Designing a nanobody against antibiotic biosynthesis monooxygenase

How do you grip a surface where oily side chains sit among charged ones? This site on antibiotic biosynthesis monooxygenase mixes a phenylalanine and an isoleucine with several glutamates, a histidine and an arginine, spread over helices and loops. A binder has to cover the nonpolar groups while finding partners for any charges it takes out of water.

The target sequence: MITRIWHGRTAPKHAASYLQFLLHEGTREYLQTPGNLSVKVWQKMDPDCCHFWTVTEWTNIEAIKKFAGEDYNKAKYYPEDEGILLEFEEGVEHCESFVVRE

The starting nanobody, 123 residues long: DVQLVESGGGLVQPGGSLRLSCVASGFLFSISSMGWVRQAPGKGLEWVSYISFTGKTKYADSVEGRFAISRDNAKNTLYLQMNRLKPEDTAVYYCAKEYPGREPGDLSGVEIAGQGTQVTVSS

The two are predicted to dock like this:
Amino acid sequence: MITRIWHGRTAPKHAASYLQFLLHEGTREYLQTPGNLSVKVWQKMDPDCCHFWTVTEWTNIEAIKKFAGEDYNKAKYYPEDEGILLEFEEGVEHCESFVVRE
Amino acid sequence: DVQLVESGGGLVQPGGSLRLSCVASGFLFSISSMGWVRQAPGKGLEWVSYISFTGKTKYADSVEGRFAISRDNAKNTLYLQMNRLKPEDTAVYYCAKEYPGREPGDLSGVEIAGQGTQVTVSS
């Protein structure tokens, strides 16, 4: 099982709207991609920014490529991210994951 | 139940102006990207304009500088201000909810469209 982790940041004033966007719209493509097993959104508010992670589980790298393309280590950004994300990180993390307890 | 209800169409002389409205319900308007598409008599659908939920806009070349898309999230309403109207702007105009993550500028981003409002530009 492969975990793909995207990270982004917003100004604090945008945190609530960006969370709602991720929960309802920005994660829909993950859920619709064959081989996606789960989608979680992590949020951490700091004094000067709000952090977001999308933490996604996948059967294999080939499933991830259906979402992200052949250059799957690159982050995928939407037009909706413009004007709200503080920066566009180029890459995402991929980890092999193992279940200890269900 | 997603609903998009357009209004504000009508008959106008060349060089005139109209403001279209679209009242949305059944989804979270304030975090949705929206747009306008149109269909001229005997023609296919044409993409017109886009506005993201953060307020970023884009226009078809044929209308840029003359049309202005805007939104009022408190009223769940999308607008299209149309100025310096030309006979070639004659069409049924449809309010559209966009799929997330689609590049603005073509019809593939349209998830749901309304019933349309007629705009006729004629002497």

Numbering runs sequentially along each chain, without an antibody scheme. All structures here are computed, so every effect on binding is a prediction rather than a measurement. Each variant makes one edit to the working design, the best binder so far, and is compared with it.

Binder Pro100 rests against Glu25 and Arg28 on a target helix. Imagine a version that differs only by Pro100Ser: how would its affinity compare? It is predicted to be lower. The model cannot place this variant reliably, so we have no new contacts to read. Proline offers a nonpolar ring and restrains the backbone, and serine probably falls short on both counts.

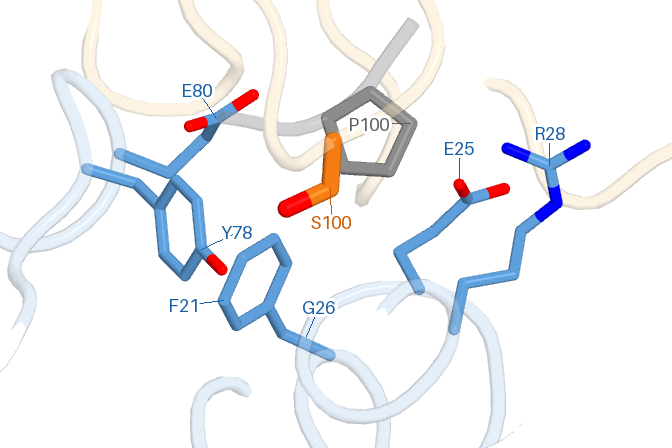
Pro100Ser, with the old side chain in gray, the new one in orange, and target residues including Glu25 and Arg28 in blue. These views use one predicted model apiece and draw its polar contacts as dashes; a bond that most other predictions lack is treated as absent in the text.

Next door, binder Tyr99 only grazes target Arg28 and Glu80. Does Tyr99Glu make it bind better? No, predicted binding is far worse, and no dependable pose emerges. You might expect glutamate to pair with the arginine, but the target's own glutamates are also nearby. Repulsion could be responsible, as could the loss of a ring that supports the binder's loop.

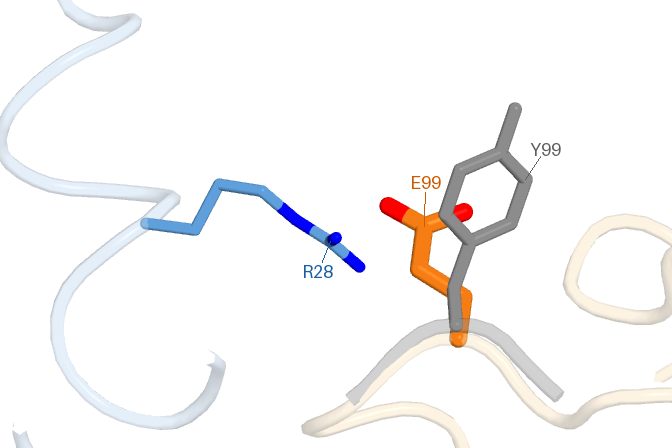
Tyr99Glu beside target Arg28.

Binder Ser32 makes slight contact with target Glu25. Does Ser32Phe weaken the interaction? Yes, and by a large margin in the prediction. The bound arrangement is uncertain, but a plausible reading is that a phenyl ring needs more room than this position has.

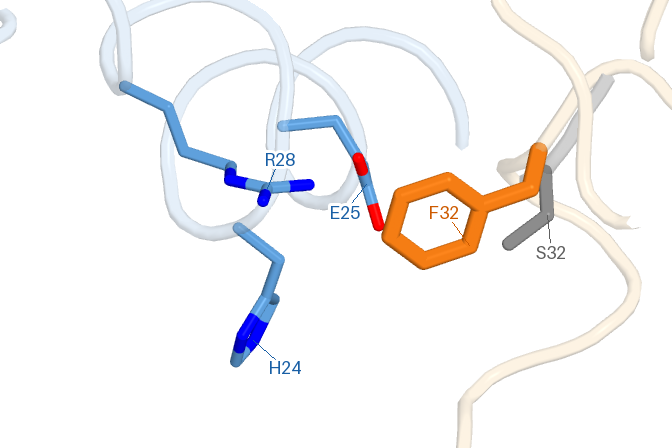
Ser32Phe laid onto the earlier design's pose, near target His24, Glu25 and Arg28.

Binder Gly101 forms a hydrogen bond from its backbone to target Glu80. Does the Gly101Ile variant hold on as well as before? No, it is expected to hold on much less well, and its placement is unresolved. Glycine allows close approach and unusual backbone angles, so a branched side chain may spoil the geometry of that bond.

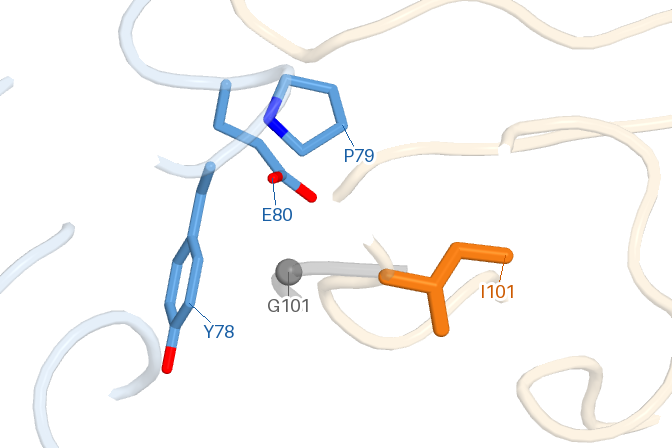
Gly101Ile superimposed on the earlier pose, with target Tyr78, Pro79 and Glu80.

Return to binder Pro100, lying against target Glu25 and Arg28. What should we expect from Pro100Gly? Binding is predicted to be severely impaired, a larger loss than with serine. There are no trustworthy contacts to inspect, but the order makes chemical sense: glycine removes the whole side chain and frees the backbone further.

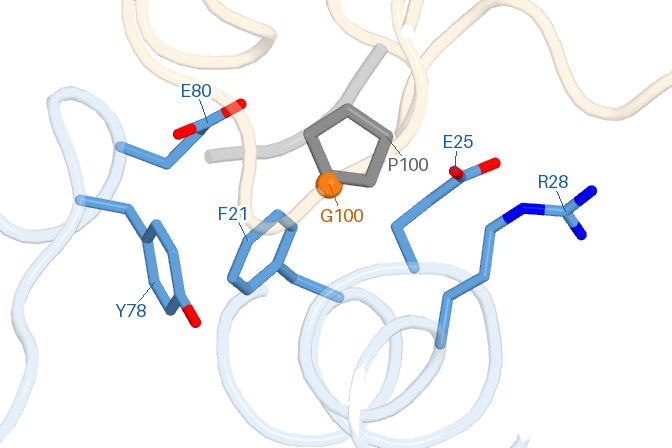
Pro100Gly among target Phe21, Glu25, Arg28, Tyr78 and Glu80.

Binder Tyr50 brushes target Pro79 and Glu80. Does Tyr50Met improve recognition? No, modelled recognition worsens, and the variant finds no convincing position. So light a contact hardly explains the loss. Perhaps the flat ring braces the binding face in a way that flexible methionine cannot.

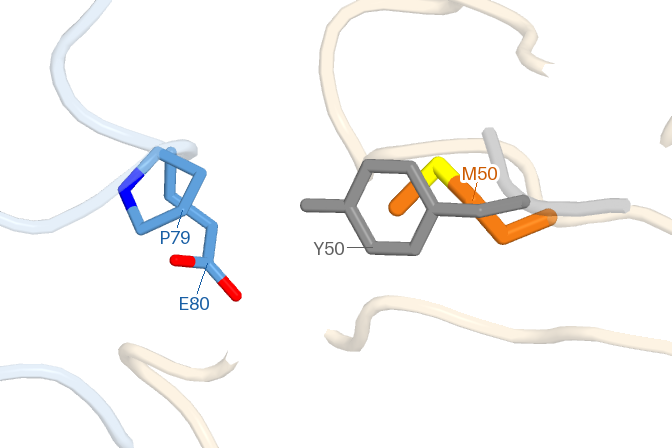
Tyr50Met next to target Pro79 and Glu80.

Binder Arg102 just reaches target Pro79. If Arg102Met is the only difference, where does affinity go? Down, according to the prediction, so the starting sequence is still the working design. The variant's pose is unclear and the old contact tells us little, although a positive charge may be useful near this acidic site.

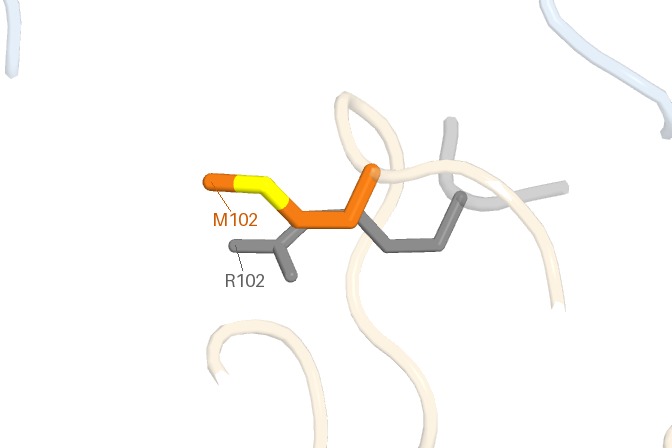
Arg102Met, with no target residue close enough to be drawn.

Binder Leu28 leans on target His24. Does Leu28Pro make a better binder? Yes, predicted binding goes up, and this variant becomes the working design. The new proline leans on the same histidine, so the contacts do not explain the gain. Its ring may steady the loop in a shape suited to binding.

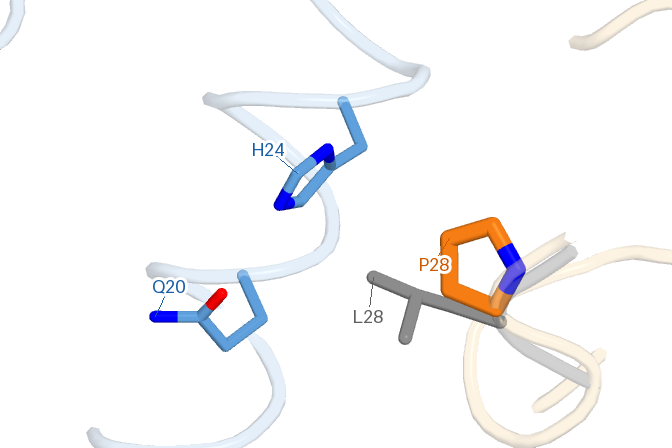
Leu28Pro beside target Gln20 and His24.

Binder Ser33 sits against target Glu80 and hydrogen bonds to it. Does Ser33Ala weaken the interaction? Yes, the computed interaction is much weaker, with no reliable picture of the complex. Alanine is serine without the hydroxyl, which suggests that this group is an important partner for the target's carboxylate.

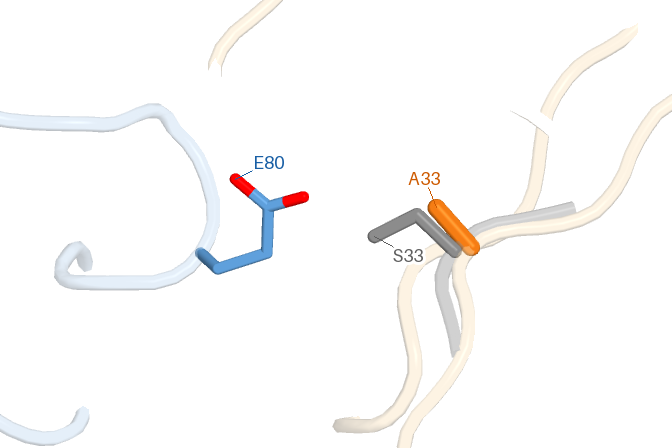
Ser33Ala facing target Glu80.

With Leu28Pro now in place, binder Pro100 still meets target Glu25 and Arg28. Does a Pro100Gly variant keep its hold in this background? No, its predicted hold is again far poorer, and its pose remains in doubt. A proline in another loop apparently cannot stand in for the ring here.

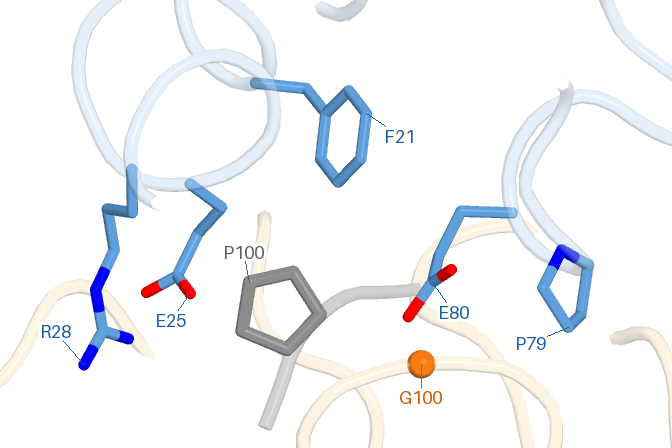
Pro100Gly laid onto the earlier pose, with target residues including Glu25, Arg28 and Glu80.

Consider binder Ser32 again, at the fringe of target Glu25. What is the expected result of Ser32Lys? Binding is predicted to be greatly impaired. The model settles on no firm arrangement, so there is no evidence for the salt bridge you might imagine. Lysine and phenylalanine differ in chemistry but are both much larger than serine, making size the likelier problem.

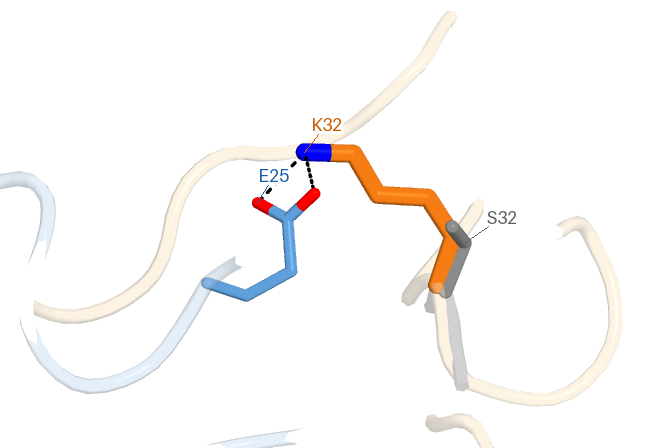
Ser32Lys near target Glu25.

Binder Gly101 still makes its backbone hydrogen bond to target Glu80. Does Gly101Phe confer better recognition? No, computed recognition worsens sharply, and the new contacts cannot be assigned. An aromatic side chain fares badly just as a branched one does, consistent with a position that lacks room or needs glycine's backbone shape.

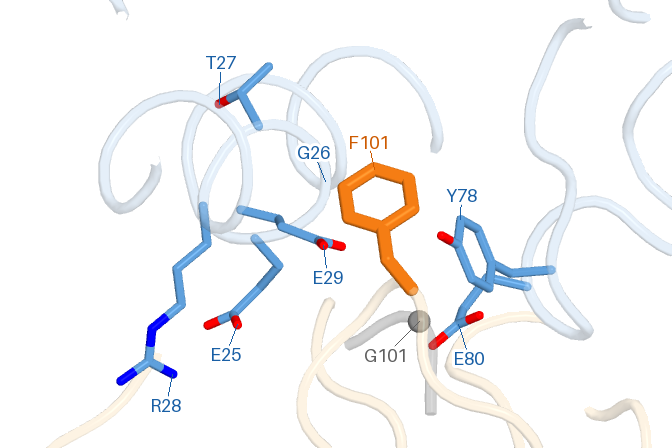
Gly101Phe among target residues including Glu25, Arg28, Tyr78 and Glu80.

Binder Phe53 nestles against target Phe21, Glu80 and Ile84. Suppose we add one hydroxyl, with Phe53Tyr: how does affinity compare? Predicted affinity is far lower. Without a credible pose we can only infer why: the hydroxyl may crowd a snug, largely nonpolar patch, or be buried without a partner.

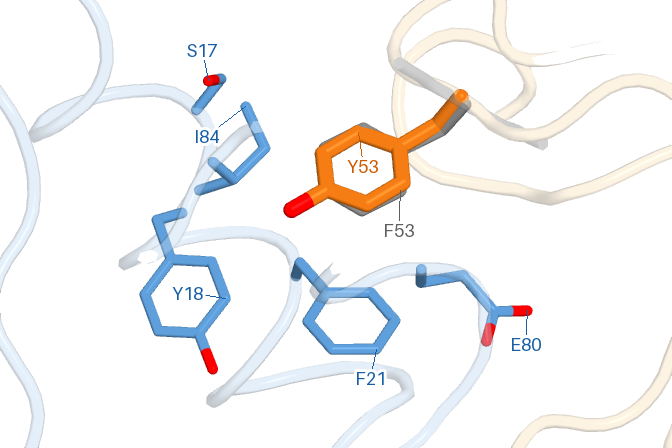
Phe53Tyr with target Ser17, Tyr18, Phe21, Glu80 and Ile84.

In the working design, binder Lys56 lies along target Glu82 and forms a salt bridge with it. Does Lys56His bind better? No, predicted binding stays about the same, and the edit is not kept. Histidine still touches Glu82 and trades the salt bridge for a hydrogen bond to its backbone. Either the exchange is roughly even or neither bond contributes much.

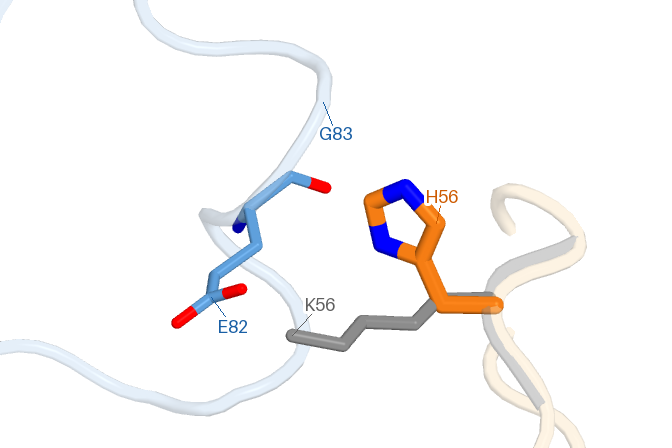
Lys56His beside target Glu82 and Gly83.

Binder Thr54 hydrogen bonds to the backbone of target Glu82 and touches target Ile84. Does Thr54Ala weaken the interaction? No, the modelled interaction tightens, and the edit joins the working design. Alanine gives up the hydrogen bond but stays against Ile84. Elsewhere, binder Ile31 gains contact with target His24 and loses it with Glu25, while binder Tyr99 settles onto target Arg28. The smaller side chain may let the whole binding face seat more comfortably.

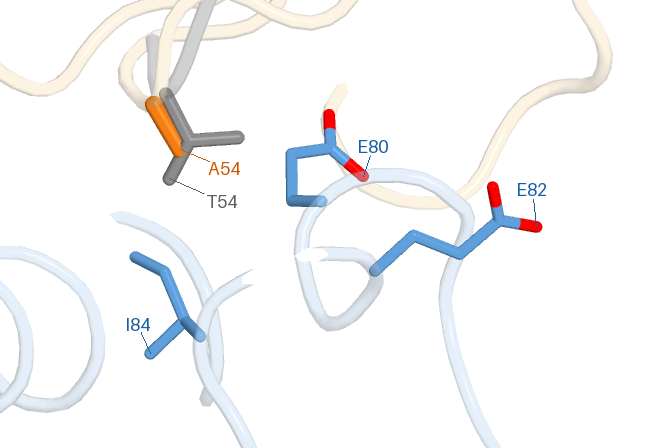
Thr54Ala near target Glu80, Glu82 and Ile84.

Binder Lys56 now rests on target Glu82 without a salt bridge. Does the Lys56Val variant hold on as well? Yes, it is predicted to hold on even better, and the edit is kept. Valine touches the same glutamate, so the contacts leave the gain unexplained. Together with the histidine result, it suggests that a positive charge is dispensable here, and a compact side chain may lose less freedom on binding.

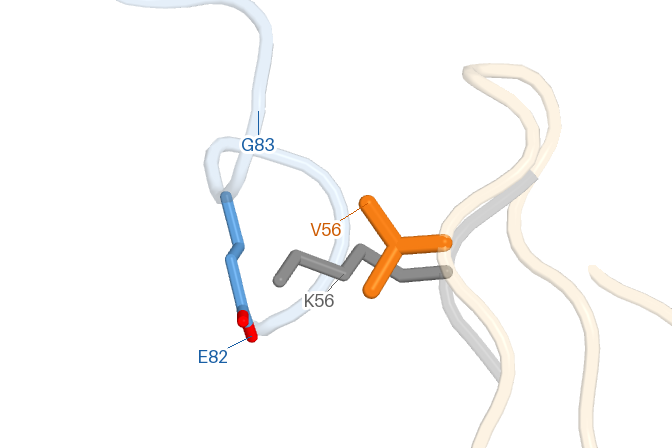
Lys56Val beside target Glu82 and Gly83.

The best design overall carries Leu28Pro, Thr54Ala and Lys56Val. It is predicted to bind far better than the start, and its interface is modelled with confidence.

Its sequence: DVQLVESGGGLVQPGGSLRLSCVASGFPFSISSMGWVRQAPGKGLEWVSYISFAGVTKYADSVEGRFAISRDNAKNTLYLQMNRLKPEDTAVYYCAKEYPGREPGDLSGVEIAGQGTQVTVSS

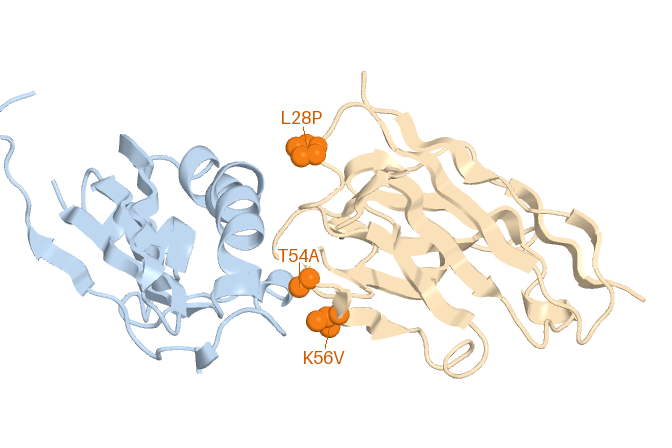
The whole final complex, with the target in pale blue, the binder in pale orange, and side chains that differ from the start as orange spheres.

So what does this target want from a binder? The predictions favor small hydrogen-bonding partners for target Glu80, supplied by binder Ser33 and the backbone of Gly101. They favor a plain phenyl ring at binder position 53, which in the final model meets target Ser17, Phe21, Glu80 and Ile84. Along the helix they favor the binder's rings, with Pro100 against target Glu25 and Arg28, and Tyr99 against that same arginine.

The final model also pairs binder Lys97 with target Glu25, binder Glu111 with target Arg28, and binder Lys58 with target Glu82. Binder Ile31 covers target Gln20, Phe21 and His24, and binder Pro104 meets target Pro79. No variant tests these binder residues, so their individual worth is unknown.

Near the target loop bearing Glu82 and Ile84, the predictions favor compact nonpolar side chains: alanine at binder position 54 and valine at 56. They also prefer proline at binder position 28, though it is not among the final contacts, and they favor keeping binder Tyr50 and Arg102. On the binder, they warn against bulk at 32 or 101, an acid at 99, a more flexible residue at 100, removing the hydroxyl at 33 and adding one at 53.